Reshaping an antibody against a bacterial DUF6974 protein

The target, a bacterial DUF6974 domain-containing protein: MLINITIQTFISQNELELSVSRWDQVKHEHMPKLHNLGLERYTTSRIWNQKEKHQLAHIFEYKDQNSMEACLPIWGSIEKLWREKITNKTQSFRGVQIDCLDAADTDG

The starting antibody Fv, heavy (HC) and light (LC) variable domains: VH: QVQLVESGPGRVKPSQTLSLTCTVSGDSINDEYAVWNWIRQPAGKELEWIGRITAEELTSYNPSLKSRVTISVDRSKNEFSLTLNSVTAADTAVYFCGRSEGGLLAAYWGQGTLVTVSS VL: AIQMTQSPSTLSASVGDRVTITCRASQDVKNVLAWYQQKPGKAPKLLIYDASKLLSGVPTRFSGSGSGTEFTLTISSLQPDDFASYYCQQIRYGLTFGRGTKVEIK

The two are predicted to dock like this:
Amino acid sequence: MLINITIQTFISQNELELSVSRWDQVKHEHMPKLHNLGLERYTTSRIWNQKEKHQLAHIFEYKDQNSMEACLPIWGSIEKLWREKITNKTQSFRGVQIDCLDAADTDG
Amino acid sequence: QVQLVESGPGRVKPSQTLSLTCTVSGDSINDEYAVWNWIRQPAGKELEWIGRITAEELTSYNPSLKSRVTISVDRSKNEFSLTLNSVTAADTAVYFCGRSEGGLLAAYWGQGTLVTVSS
Amino acid sequence: AIQMTQSPSTLSASVGDRVTITCRASQDVKNVLAWYQQKPGKAPKLLIYDASKLLSGVPTRFSGSGSGTEFTLTISSLQPDDFASYYCQQIRYGLTFGRGTKVEIK
């Protein structure tokens, strides 16, 4: 499992919320292909504990390196569309998952 | 308009190193979403994927070739390169470079360059 | 390693014939399968992606179907320009091509 964490910083809360709303409108057009290429999970969260910043955290869980590489061109097409309308900066962190402890595992 | 052109020697002696370069125009090798591929085809045989490289220089190689293959980028020339060590006659093929594309697998291909391994 | 089994290896046909080529994957590749056409001395040309989606500019006589492990390329009425080799390719488990199907004039 490869994990990508991307922190997206916006100039205002309004632009952050526009980005969230816009993704909600189009995500069904993109997610099936990404899942079929091996994106296992995509989680987005609003970051609340960074005073005076407007940030989203994006957590991408890929089956393996091949899956992440196969998804890159699709994210490139999506990102190009975002840059036309919304000012933001991103920083990405990529790593290999070394452990995963799930609450459901302790019940079984 | 993305264009890819392969270049390198047409002939390599057995046991030597094959080196090819793919020159990219109409796109940047530094695009963080781009995936750059090498593919080959021996005469009358099937296509064989060799490997790929990203802007971060993350590489993936065909397991059958992995011990002999290196793919690298030259950002200043907007190029990426293939190195294949210890070649034999079985490495004689047309070599193509390619770019992966969004909902398309390998949509952009170079014209190919023939490399012959012989004494 | 995933294997892509393509059949037939060679197919003889006449202009106007309906041609069917099959591709079988040794593992589930979902719908992330492409079909390429290749003429001698040239790079492969993409025809179909996502198993069934026709690339813009490709004639509508070409169609693709299937998902998972079995896929079909169909040419509804073979034209002179369609005598070529055809390859399937998956990208879910690296990049693997089928061995190709050569479509020849009868």

The site was mostly helical. The HC covered the target from Gln65 to Glu79 and reached Arg94 on a strand, while the LC mainly met Lys33, Asn36 and Leu37. Numbering is sequential along each chain, and residues without HC or LC belong to the target. All structures and binding effects here are computed and would need testing at the bench.

Bearing HC R52N in CDR-H2, the binder was predicted to bind more strongly, and this variant became the incumbent. Arginine had hydrogen-bonded to Asn66 and formed a salt bridge with Glu69. Asparagine kept just a hydrogen bond to Glu69, while HC Tyr33 gained one to Glu79. Perhaps the shorter side chain let the loops settle better.

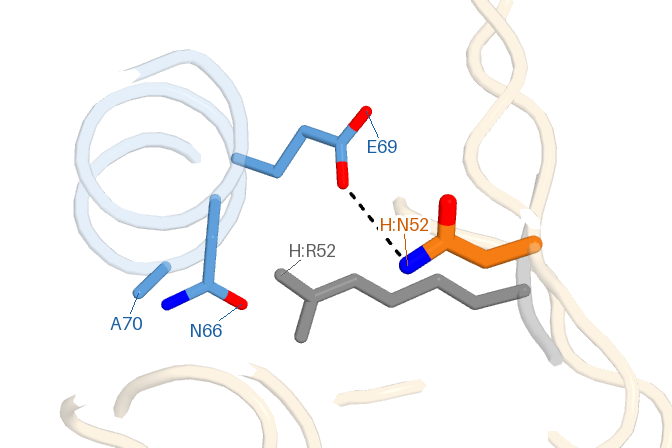
HC R52N near Asn66, Glu69 and Ala70, with the old side chain gray, the new one orange and the target's residues blue. Here and below, any dashes link polar atoms that lie close in one sampled model; the discussion ignores those that don't recur across predictions.

Modelling placed LC K30Y, in CDR-L1, below the incumbent. Both side chains rested against Asn36, so the ring added no partner. LC Arg92 also came near Lys63, a possible source of repulsion.

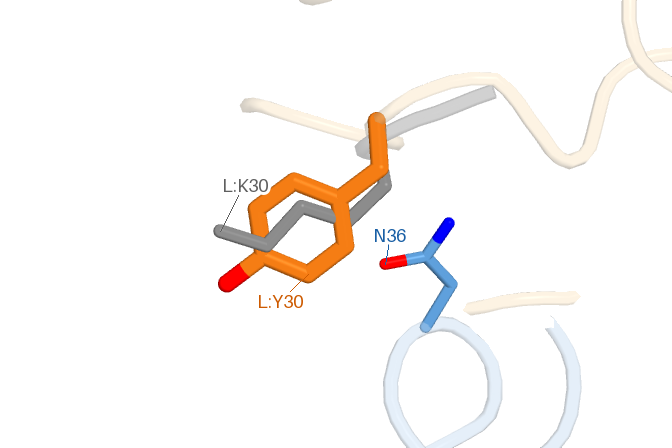
LC K30Y beside Asn36.

Predicted affinity after HC Y33V and HC G102W fell sharply, and no reliable pose emerged. In CDR-H1, the tyrosine had lain across Leu72, Trp75, Gly76 and Glu79, a span valine could hardly cover. In CDR-H3, the glycine backbone had bonded to Lys33. Either swap could have been responsible.

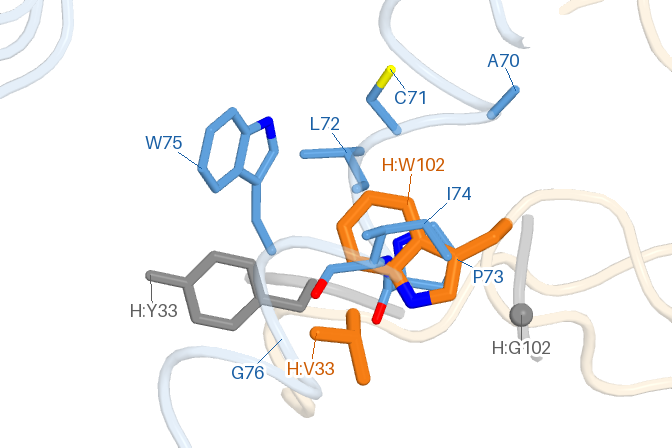
HC Y33V and HC G102W laid onto the earlier pose, near target residues Ala70 through Gly76.

With HC G102Y and LC V32L, the binder was expected to hold more tightly, and both swaps were carried forward. HC Tyr102 preserved the backbone bond to Lys33, and LC Leu32 touched Lys33, Asn36 and Leu37 just as valine had. Larger side chains may have filled space better, but hydrogen bonds to Glu79 and Asn36 vanished, leaving the gain unexplained by contacts.

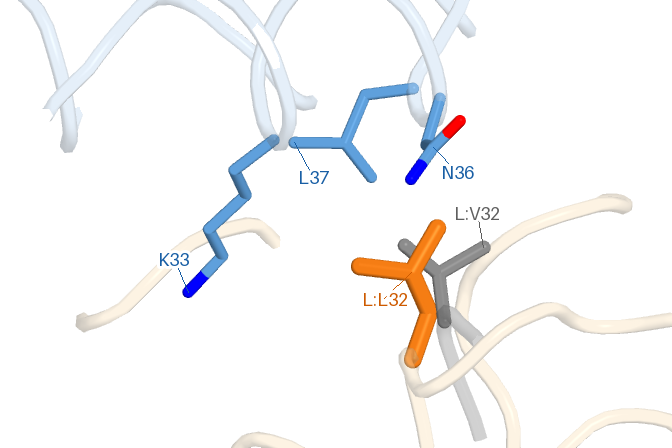
LC V32L among Lys33, Asn36 and Leu37.

HC G103I landed far below the incumbent in predicted binding. This CDR-H3 glycine had only grazed Ala70, Pro73 and Ile74. Isoleucine pressed against Lys33 and Ile74, but HC Tyr102 lost its bond to Lys33 and HC Leu104 left Glu69. The added bulk probably displaced the loop.

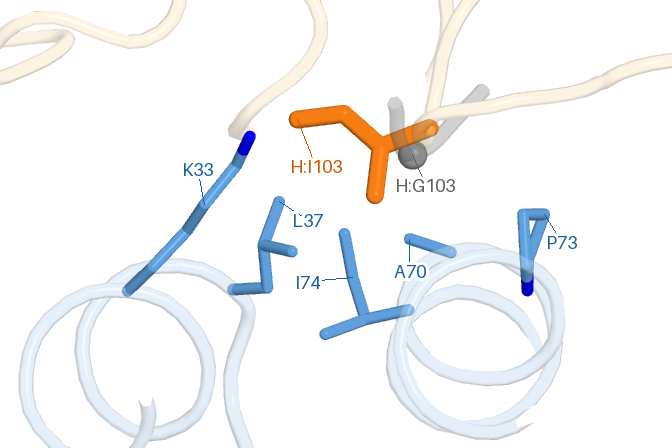
HC G103I with Lys33, Leu37, Ala70, Pro73 and Ile74.

Computed affinity dropped steeply after HC Y33I and LC R92P, with no trustworthy pose. Isoleucine removed the broad ring from the helix, while proline removed a CDR-L3 arginine that had bonded to the Asn36 backbone. Their effects could not be separated.

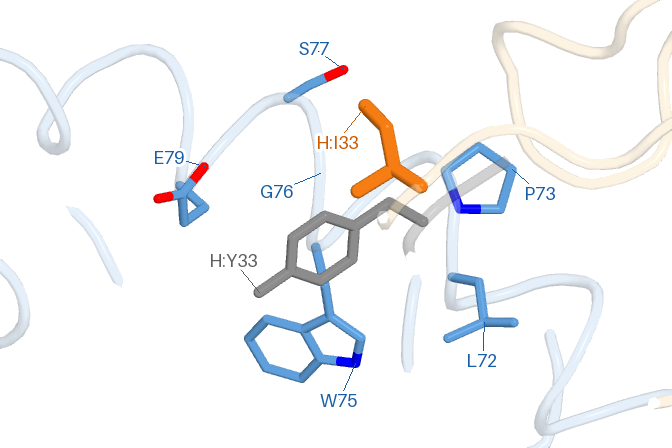
HC Y33I laid onto the earlier pose, near Leu72, Trp75, Gly76 and Glu79.

Carrying HC Y33W and HC E56W, the binder was predicted to bind much less strongly. The pose shifted, and HC Trp33 found no stable partner. HC Trp56 lay against Lys85, whereas the CDR-H2 glutamate had formed a salt bridge with Arg94. Extra aromatic surface apparently could not replace those matched contacts.

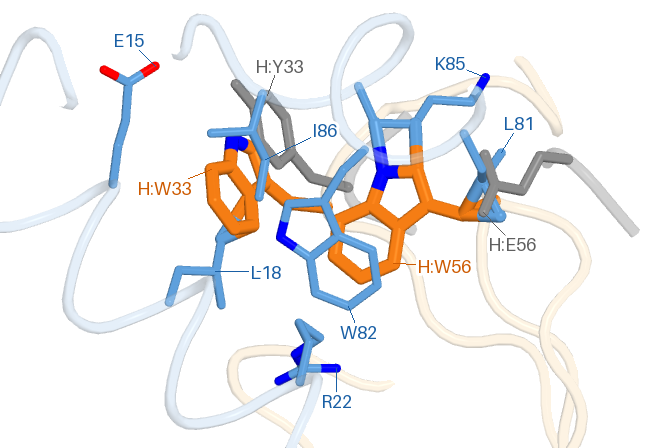
HC Y33W and HC E56W with the old binder laid onto the new pose, near Glu15, Leu18, Arg22, Trp82 and Lys85.

The prediction for LC D50Y, in CDR-L2, fell far short of the incumbent. Tyrosine still touched Lys33 but could not reproduce aspartate's salt bridge, and HC Tyr102 and LC Leu32 both lost hold of that lysine. The charge seemed to organize this corner of the interface.

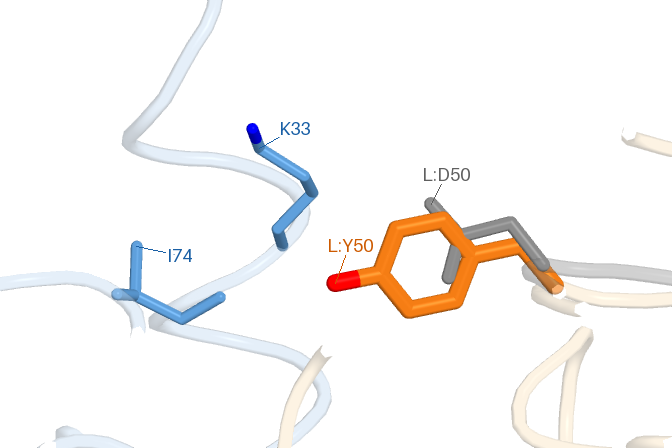
LC D50Y beside Lys33 and Ile74.

Expected affinity after HC Y33L and HC S60G was greatly reduced. Leucine reached the same four residues as tyrosine, while glycine gave up the CDR-H2 serine's hydrogen bonds to Gln65 and Glu69. The missing serine hydroxyl was a plausible cause, though leucine may also have fitted less well.

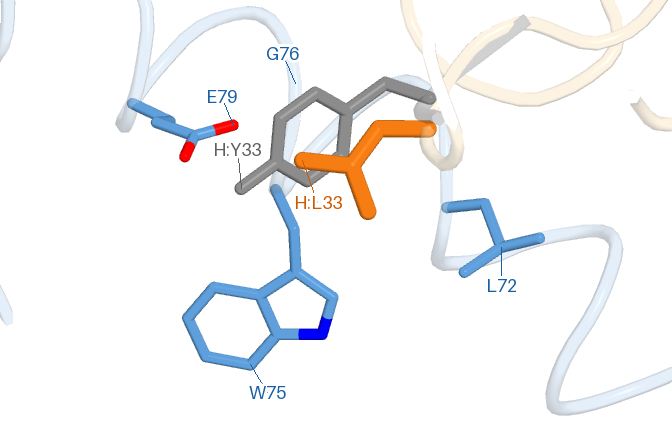
HC Y33L against Leu72, Trp75, Gly76 and Glu79.

With HC Y33D and HC G103Y, modelled binding was far weaker and the pose could not be placed with confidence. Aspartate put a negative charge where the ring had met Leu72, Trp75 and Glu79, and tyrosine added bulk where glycine had skimmed Pro73. Either could have disrupted the fit.

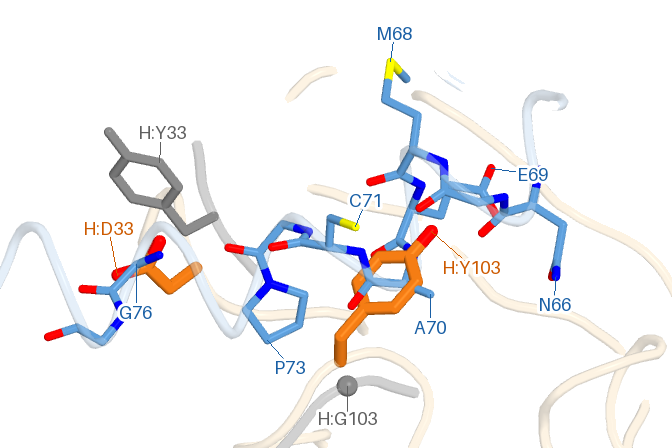
HC Y33D and HC G103Y laid onto the earlier pose, near Asn66 through Pro73, Gly76 and Ser77.

Modelling put HC N52R with HC T54H far beneath the incumbent. Arginine recovered its bonds to Asn66 and its salt bridge with Glu69, and histidine leaned on Leu72, which threonine had only brushed. Yet HC Leu104 lost Glu69. Two large CDR-H2 neighbours may have crowded the site.

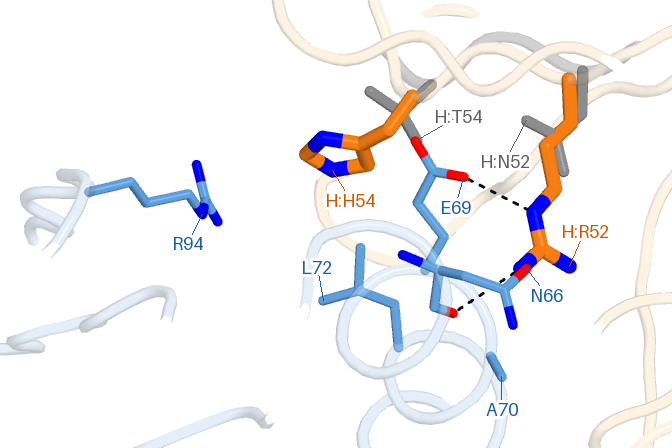
HC N52R and HC T54H with Asn66, Glu69, Ala70, Leu72 and Arg94.

Predicted affinity declined after LC D50Q. Neutral glutamine abandoned Lys33 and scarcely reached Asn36. New LC hydrogen bonds to Asn36 and Asn66 apparently did not repay the lost salt bridge, again suggesting that the charge mattered.

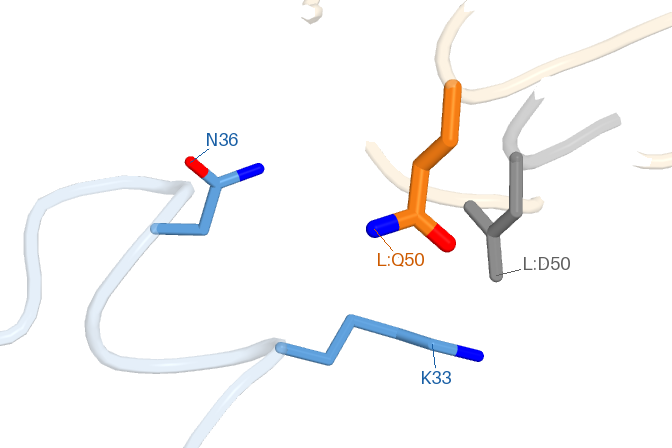
LC D50Q near Lys33 and Asn36.

Bearing HC T59K in CDR-H2, the binder was computed to bind far more weakly. The backbone bond to Gln65 survived, but HC Leu104 came away from Glu69 and Ala70. The local contacts did not explain so large a loss.

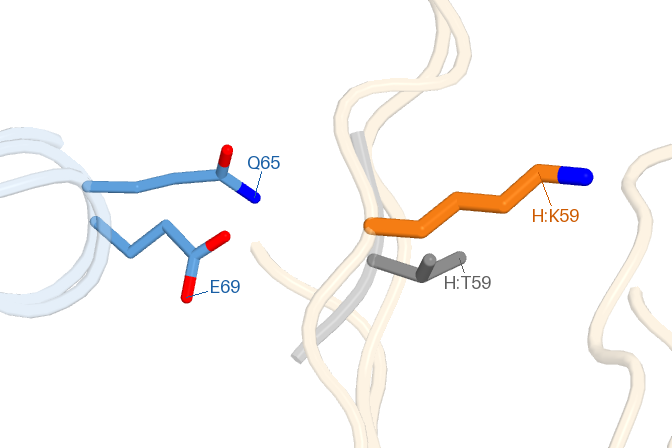
HC T59K near Gln65 and Glu69.

HC T54I with LC R92D came out above the incumbent in predicted binding, and both swaps were kept. Isoleucine turned threonine's glancing contact into hydrophobic packing on Leu72. Aspartate lost arginine's bond to the Asn36 backbone and hardly touched Asn66, but LC Lys30 and LC Asn31 now bonded to Asn36. Neither swap could be credited alone.

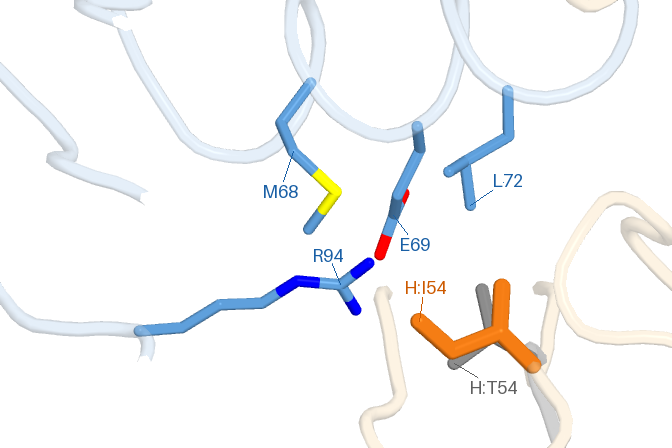
HC T54I with Met68, Glu69, Leu72 and Arg94.

Modelled affinity went down after HC N52S and HC Y102L. Serine retained the hydrogen bond to Glu69, and leucine, like tyrosine by this stage, only skimmed Lys33, Pro73 and Ile74. LC Asp92 even gained a salt bridge with Lys63, so the contacts offered no clear reason.

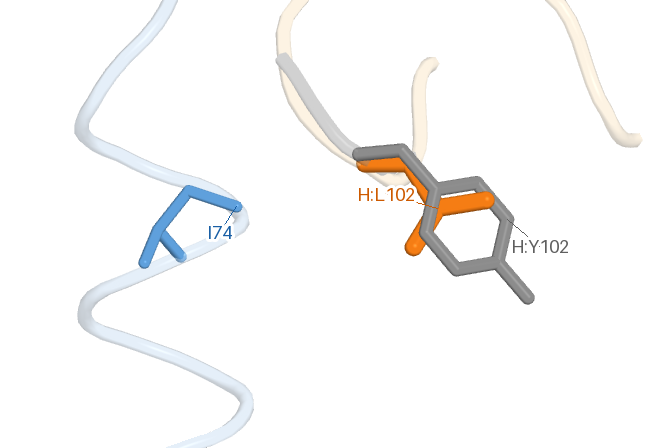
HC Y102L beside Ile74.

The best design combined HC R52N, T54I and G102Y with LC V32L and R92D. Its interface was modelled with confidence, and its predicted binding far exceeded the starting antibody's.

Its sequence: VH: QVQLVESGPGRVKPSQTLSLTCTVSGDSINDEYAVWNWIRQPAGKELEWIGNIIAEELTSYNPSLKSRVTISVDRSKNEFSLTLNSVTAADTAVYFCGRSEYGLLAAYWGQGTLVTVSS VL: AIQMTQSPSTLSASVGDRVTITCRASQDVKNLLAWYQQKPGKAPKLLIYDASKLLSGVPTRFSGSGSGTEFTLTISSLQPDDFASYYCQQIDYGLTFGRGTKVEIK

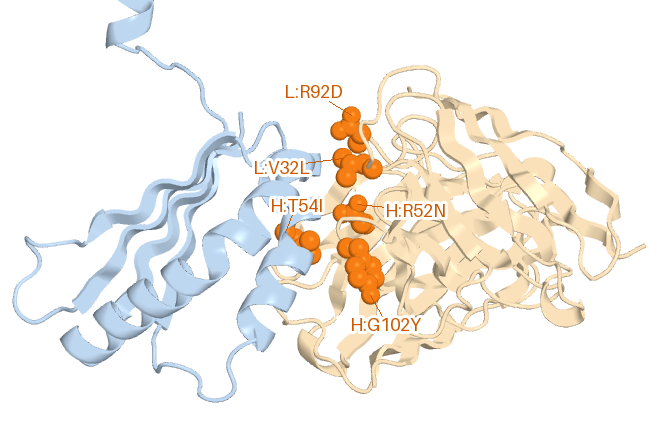
The whole final complex, target pale blue and binder pale orange, with side chains changed from the start as orange spheres.

Taken together, the predictions favored hydrophobic cover for the helix around Leu72 and Pro73, supplied by HC Tyr33, Val35 and Ile54. Every variant replacing HC Tyr33 fared much worse, though each carried a second swap. The polar patch at Gln65 and Glu69 suited compact hydrogen-bonding residues, HC Asn52, Thr59 and Ser60, with HC Leu104 resting on Glu69 and Ala70. Around Asn36 and Leu37, the favored design offered polar LC Lys30 and Asn31 beside hydrophobic LC Leu32.

Acidic partners suited the target's positive charges: LC Asp50 for Lys33 and, less directly tested, HC Glu56 for Arg94. The predictions argued against neutralizing LC Asp50, adding bulk at HC Gly103, placing tyrosine at LC 30, or putting long cationic side chains at HC 52 or 59, even when one brought a salt bridge.